Side-chain replacements in a minibinder against a putative nickel-responsive regulator

The target was a putative nickel-responsive regulator from the TACK group of archaea.

Target sequence: MPGVIRFGVSLPSDVAREFDEVISKVGYKNRSKAILDAVKSFLADLKWTMGGSERVVGSLSFLYDHGVKGLEDYLTDIEHGFRSIITAVLHIHVTDRICHKIIAVEGPAEEIKKLALKIASKKGVEQLKVNVATI

Starting binder sequence: NDLDGLTRRERRRVIGSRAFRALVRSRVGDRFTIRVRILREMFRGRLEPYAHDEAFDARGREIATLNVY

Modelled complex:
């Protein structure tokens, strides 16, 4: 039987009310499952901000305007520089100007963070999302 | 054929292109062309293979690529 720890929390009433309303609408059966999912997501964010040598697996997803001069060359160079943590790259022309790129990664969390920062900081890149899990 | 002389790892990468084909079909329907190649790049002082798939619509425009390392 897996062990559990029980503890109480206090939230502002407006936050608690919104939480209950939203989780009901999306199909959660109870608070415990929703809170577990939220806590797991928060822990992943904290581990990401901590950096380090922990191995993670996941992906970076972002949009970019390939009409921005030099941007595609920059992204190609960055990807080459981080080749050791990249396992696949999917590139899709969404419109005549907007591309969607997904970069599958595996490696030290610090290296994936460096890659994500170099991509996100470049003009013409939008909506970078990092989705990683420790392994 | 084009698969002759490929290592087991390289063959797995070519097989992976079927998922890419399904993705392309979902975007443009049945009229598309896929070009699948095994390319090599210098990595850590050695030539390392990777799969490079390119998808083109009926007008020959590139709509997606996939590299698998």
């Amino acid at each position: 039987m897996p062990g559990v720890i029980r503890f109480g929390v206090s939230l502002p009433s407006d936050v608690a009310r919104e939480f209950d309303e939203v989780i009901s609408k999306v199909g959660y059966k109870n608070r415990s499952k929703a809170i577990l999912d939220a806590v797991k997501s928060f822990l992943a964010d904290l581990k990401w901000t901590m950096g380090g040598s922990e191995r993670v697996v996941g992906s970076l997803s972002f949009l970019y305007d390939h009409g921005v001069k030099g941007l595609e060359d920059y992204l190609t160079d960055i990807e080459h520089g981080f080749r050791s943590i990249i396992t696949a790259v999917l590139h899709i022309h969404v419109t005549d100007r907007i591309c969607h790129k997904i970069i599958a990664v595996e490696g030290p969390a610090e290296e994936i963070k460096k890659l994500a920062l170099k991509i996100a900081s470049k003009k013409g890149v939008e909506q970078l999302k990092v989705n990683v899990a420790t392994i | 054929n084009d698969l002759d002389g490929l290592t087991r790892r390289e063959r797995r990468r070519v097989i992976g292109s079927r998922a890419f084909r399904a993705l392309v079909r979902s975007r443009v329907g049945d009229r598309f062309t896929i070009r699948v190649r095994i390319l090599r790049e210098m990595f850590r002082g050695r030539l390392e293979p990777y799969a490079h798939d390119e998808a083109f619509d009926a007008r020959g425009r590139e709509i997606a690529t996939l590299n698998v390392y």

Every structure and outcome described here was computed, and none was confirmed by experiment.

1. The first variant, Thr65His/Asn67Asp, altered two residues in the binder's third strand whose backbones hydrogen-bonded to those of target His91 and Val89, respectively. Predicted binding was essentially unchanged, and the starting design was kept. Both bonds persisted, His65 rested against target His91, and binder Glu41 gained packing against target Arg83, all without net benefit.

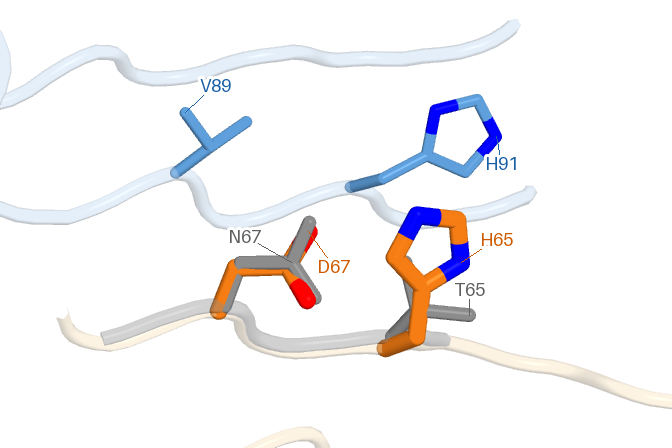
Thr65His/Asn67Asp beside target Val89 and His91, with old side chains in gray, new ones in orange and target residues in blue. The close-ups each come from a single predicted structure, whose polar contacts are dashed; the text goes by what most predictions agree on, which may be fewer bonds.

2. Tyr69Asp replaced the binder's last residue, which lay against target Arg83, Ile86 and Thr87 and shared a backbone hydrogen bond with Thr87. The replacement was predicted to be harmful and was dropped. Aspartate kept the Thr87 contacts and formed a salt bridge with Arg83, but no longer reached Ile86. The broad aromatic surface was probably worth more than the ion pair and the contacts gained elsewhere.

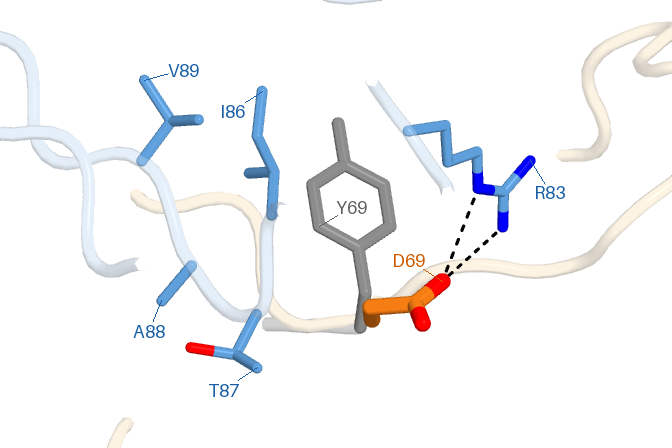
Tyr69Asp with target Arg83, Ile86 and Thr87.

3. Asn67Asp was next made alone, at the binder position paired with the backbone of target Val89. Predicted binding improved, making this the best design so far. The pairing remained, while binder Arg27 gained a hydrogen bond to the backbone of target His93 and binder Glu41 settled against target Arg83. The benefit may therefore have been indirect, and His65 had apparently cancelled it in the first variant.

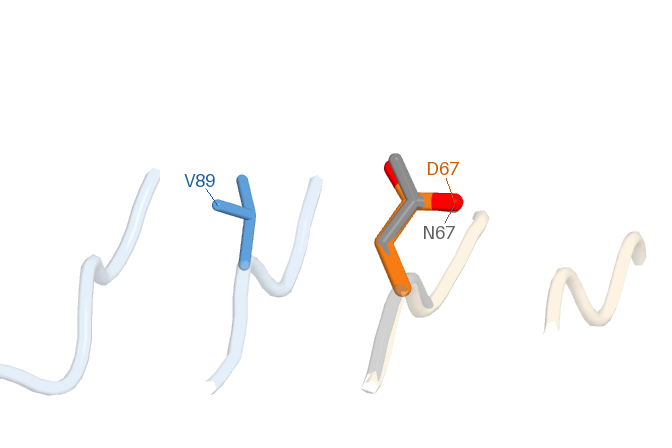
Asn67Asp opposite target Val89.

4. Phe20Met exchanged a ring in the binder's first helix that touched target Leu90. It was predicted to be harmless but brought no gain and was not adopted. Methionine still met Leu90, binder Leu23 lost touch with target Ile92, and binder Arg27 gained a hydrogen bond to the backbone of target Val94. A flexible nonpolar chain seemed an adequate substitute in this setting.

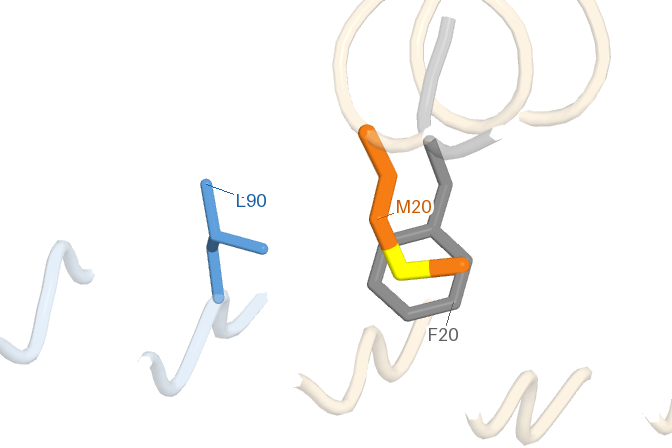
Phe20Met beside target Leu90.

5. Glu62Gln/Tyr69Gln changed a binder loop residue that grazed target His93, along with the tyrosine covering target Arg83, Ile86 and Thr87. The pair reduced predicted binding. Gln62 remained peripheral, and Gln69 hydrogen-bonded to Arg83 and held Thr87 but lost Ile86. New contacts elsewhere with target His80 and Arg83 did not compensate. The resemblance to Tyr69Asp pointed to the missing ring, although neither replacement was tested alone.

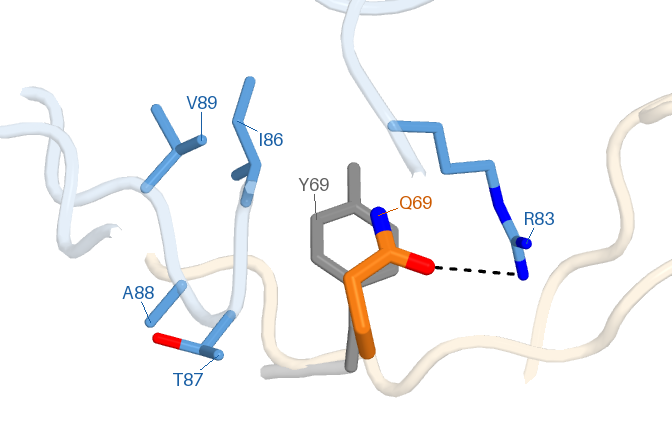
Tyr69Gln with target Arg83, Ile86 and Thr87.

6. In Glu62Ser/Thr65Leu, the binder gave up the glutamate bordering target His93 and the threonine paired with target His91. Predicted binding was reduced. Ser62 only brushed His93, while Leu65 kept the backbone bond and leaned on His91. As with His65, a larger side chain added contact without evident benefit, perhaps because β-branched threonine better supports a strand. A cost from Ser62 could not be excluded.

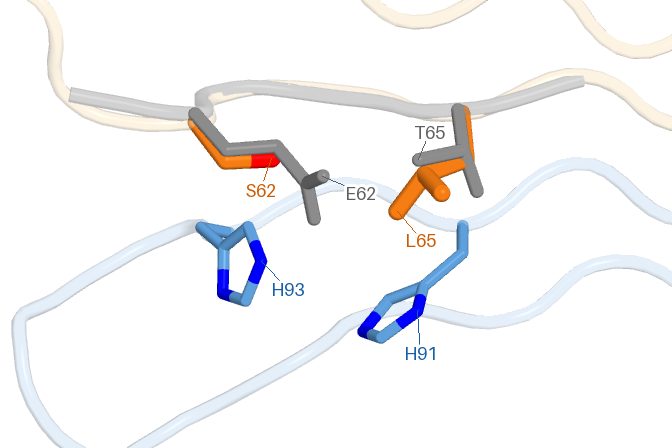
Glu62Ser/Thr65Leu near target His91 and His93.

7. Leu23Phe/Ile63Val involved a binder helix residue touching target Leu90 and Ile92 and a strand residue bonded to the backbone of target His93. With predicted binding about unchanged, the variant was set aside. Phe23 touched only Ile92, Val63 preserved the backbone bond, and binder Arg27 lost its own bond to His93. Both positions stayed hydrophobic, which may explain the tolerance.

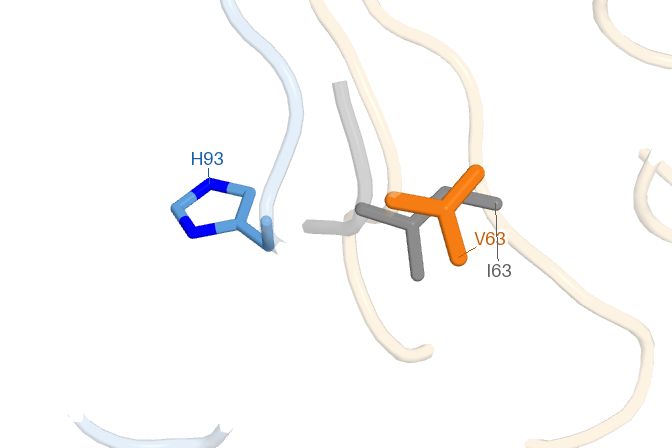
Ile63Val opposite target His93.

8. Phe20Met/Ile63Val revisited the binder's ring on target Leu90 and its backbone link to target His93. This combination was predicted to be harmless, and the best design so far still carried only Asn67Asp. Met20 and Val63 each reproduced the earlier contact, consistent with conservative exchanges among nonpolar side chains.

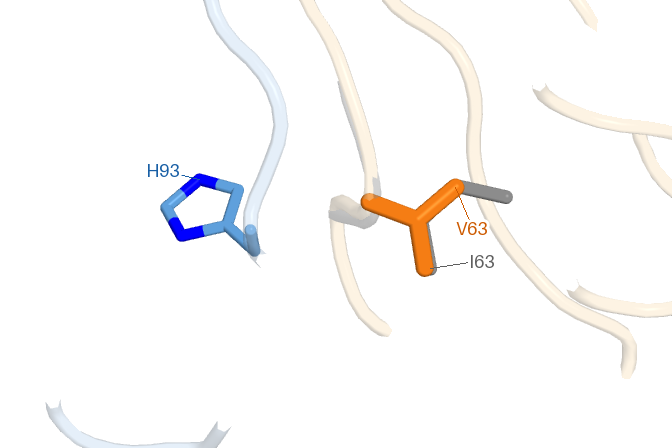
Ile63Val alongside target His93.

9. Leu23Thr/Asp67Leu replaced the binder leucine spanning target Leu90 and Ile92 and the aspartate paired with target Val89. Predicted binding was greatly reduced. Leu67 retained the backbone bond, but Thr23 made no lasting contact. Binder Phe20 also left Leu90, and the binder lost the Arg27 bond to target His93 and the Glu41 packing on target Arg83. A small polar residue plausibly disrupted the helix's hydrophobic patch, though Leu67 may have contributed.

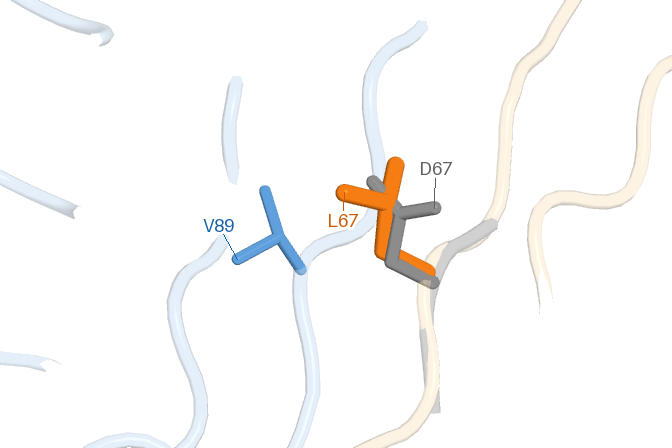
Asp67Leu opposite target Val89.

10. Glu62Gln/Tyr69Arg returned to the binder's glancing contact with target His93 and its ring over target Arg83, Ile86 and Thr87. Together the replacements were predicted to be harmful. Gln62 now hydrogen-bonded to His93, but Arg69 missed Ile86 and placed a positive charge near Arg83. Repulsion may have compounded the loss of packing common to all three replacements of the tyrosine.

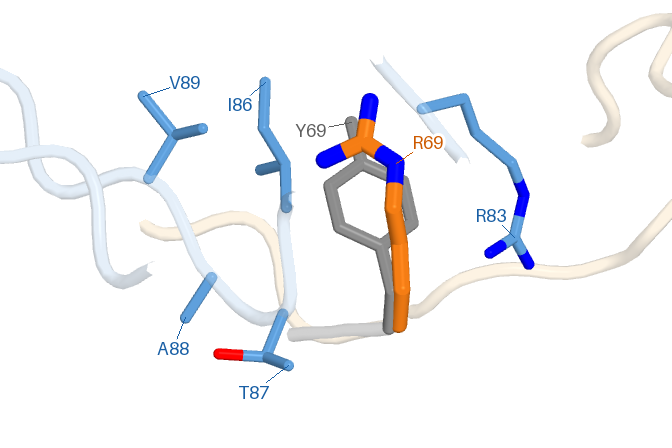
Tyr69Arg with target Arg83, Ile86 and Thr87.

11. Arg27Val/Asp67Ser removed a binder arginine that lay on target Ile92 and bonded to the backbone of target His93, together with the aspartate opposite target Val89. Predicted binding remained much the same, and neither replacement was kept. Val27 had no stable target contact, Ser67 maintained the strand pairing, and binder Glu41 lost its packing on target Arg83. Neither the arginine's contacts nor a charge at position 67 appeared indispensable.

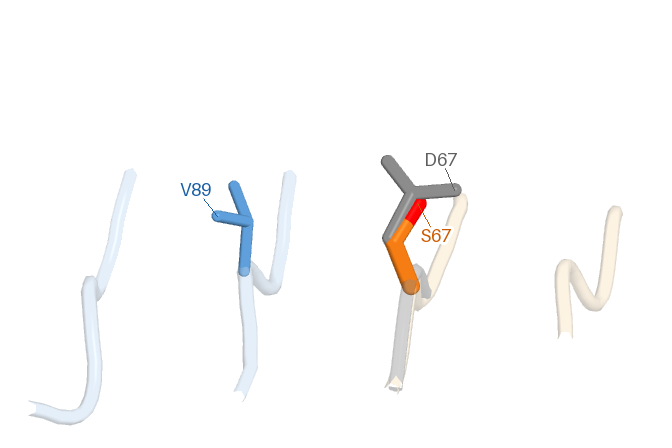
Asp67Ser opposite target Val89.

12. Glu41Trp replaced a residue in the binder's first strand that both rested against target Arg83 and formed a salt bridge with it. The result was reduced predicted binding. Tryptophan still touched the arginine but could not form the ion pair, suggesting that complementary charge mattered more here than surface area.

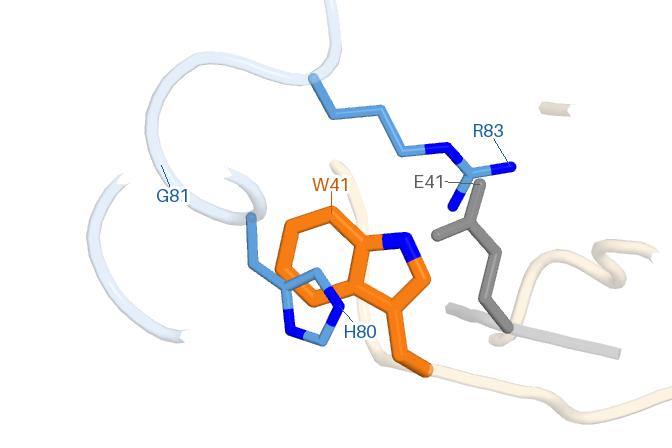
Glu41Trp near target His80, Gly81 and Arg83.

13. Arg27Met/Leu66Asp altered the binder arginine contacting target Ile92 and His93 and the strand leucine lying on target Leu90. The variant was predicted to be severely harmful. It could not be placed reliably on the target, so its contacts were unknown. Since an earlier variant had tolerated losing Arg27, the likelier cause was the charge at position 66, which would be costly to bury against leucine.

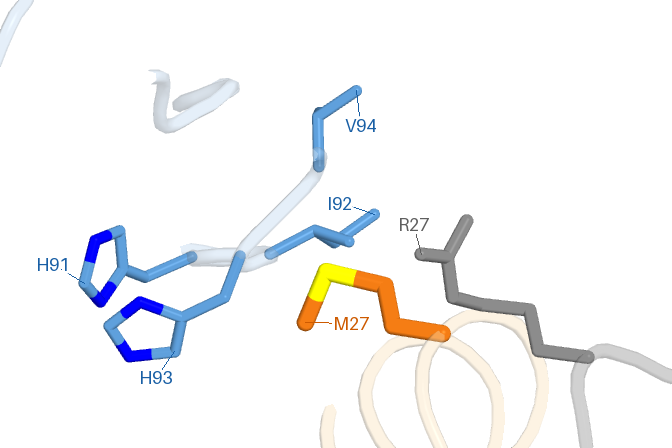
Arg27Met, overlaid on the earlier design's pose, with target His91, Ile92, His93 and Val94.

14. Phe20Tyr/Arg61Tyr changed the binder's ring on target Leu90 and a loop arginine that only skimmed target Asp96. Predicted binding was sharply reduced, and no dependable arrangement of the complex emerged. A hydroxyl at position 20 may have been unwelcome in a nonpolar site that had accepted methionine, but its effect could not be separated from that of Tyr61.

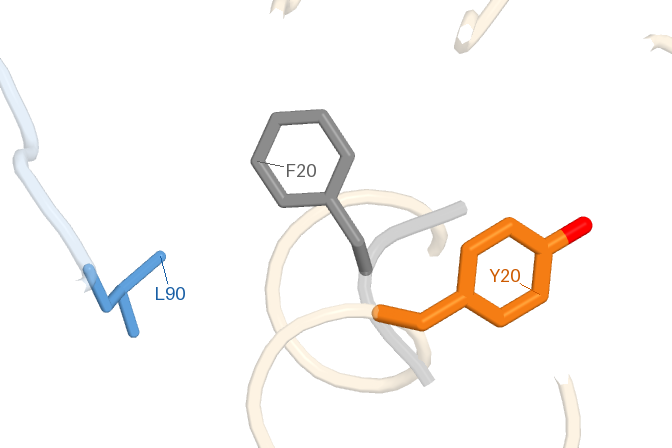
Phe20Tyr, overlaid on the earlier design's pose, with target Leu90.

15. Ile15Glu/Ile63Val affected a binder helix position with no persistent target contact and the strand position paired with target His93. The pair was predicted to be helpful, and both joined Asp67 in the best design so far. Glu15 made no steady contact either, and Val63 kept the same backbone bond, so the contacts did not explain the gain. Val63 had appeared in two neutral variants, which hinted at a role for Glu15 without establishing one.

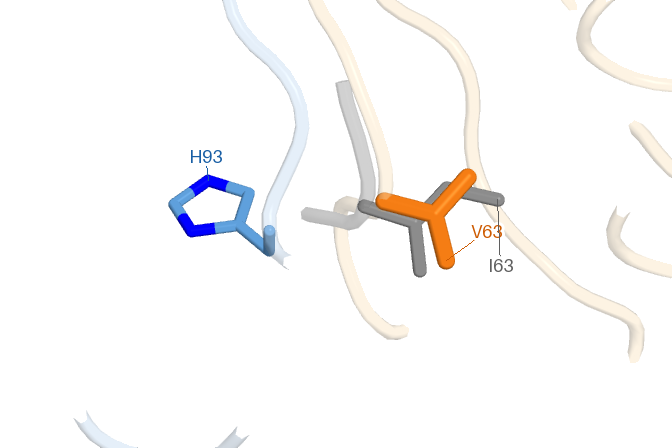
Ile63Val next to target His93.

16. Phe20Met/Leu23Phe exchanged both binder helix residues that touched target Leu90, the second of which also met target Ile92. Although each replacement had been tolerated in other settings, together they reduced predicted binding. Met20 lost steady contact, Phe23 reached only Ile92, and binder Arg12 came away from target Thr87. The helix probably needed at least one of these two positions to cover Leu90.

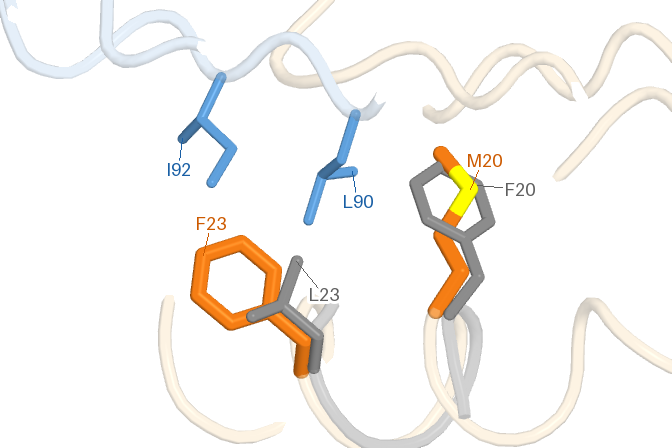
Phe20Met/Leu23Phe with target Leu90 and Ile92.

17. Arg13Phe/Leu23Phe replaced a binder helix arginine lacking any stable target contact and the leucine on target Leu90 and Ile92. Predicted binding improved, and both replacements were retained. Phe13 made no lasting contact, Phe23 touched only Ile92, and binder Arg12 again left target Thr87. Here binder Phe20 still covered Leu90, which may have made Phe23 acceptable, but the contacts did not account for the improvement.

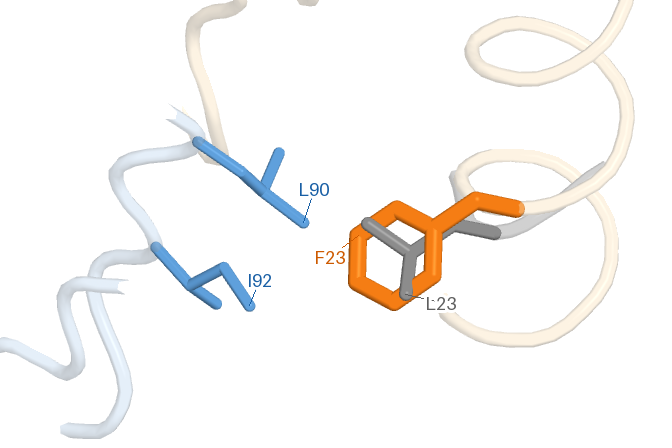
Leu23Phe with target Leu90 and Ile92.

The best design overall was this last variant, carrying Arg13Phe/Ile15Glu/Leu23Phe/Ile63Val/Asn67Asp relative to the start. Its predicted binding was greatly improved over that of the starting design, and its interface was modelled with confidence.

Final binder sequence: NDLDGLTRRERRFVEGSRAFRAFVRSRVGDRFTIRVRILREMFRGRLEPYAHDEAFDARGREVATLDVY

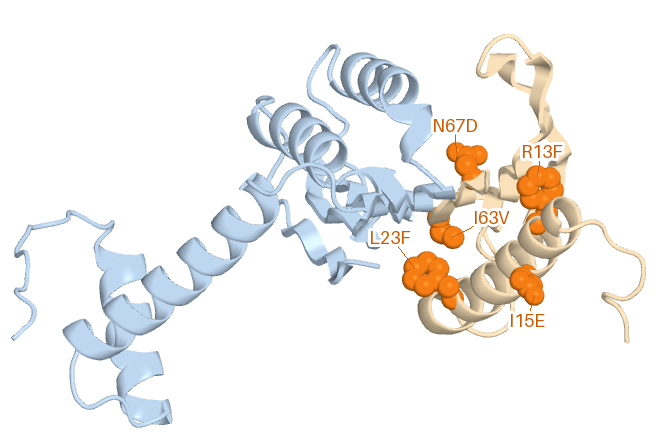
The whole final complex, with the target in pale blue, the binder in pale orange and side chains that differ from the start as orange spheres.

The predictions favored a binder that paired its backbone with the target's strand, joining binder positions 63, 65, 67 and 69 to target His93, His91, Val89 and Thr87. Valine or isoleucine suited position 63, threonine 65 and aspartate 67, where serine also appeared acceptable. Target Leu90 and Ile92 called for nonpolar cover, supplied by binder Phe20 and Leu66 on the former and by Phe23, Ala64 and the more dispensable Arg27 on the latter. Around target Arg83, the preferred binder offered an acidic residue at 41, the untested Phe43, and a tyrosine at 69 that also reached target Ile86. Binder Phe13 and Glu15 accompanied gains without an evident interface role.

The predictions argued against giving up the binder's Glu41 salt bridge or trading its Tyr69 ring for a charged or amide side chain. Less certainly, because the replacements came in pairs, they also disfavored larger residues at binder position 65, more polar ones at 20, 23 or 66, and combinations that withdrew the helix from target Leu90.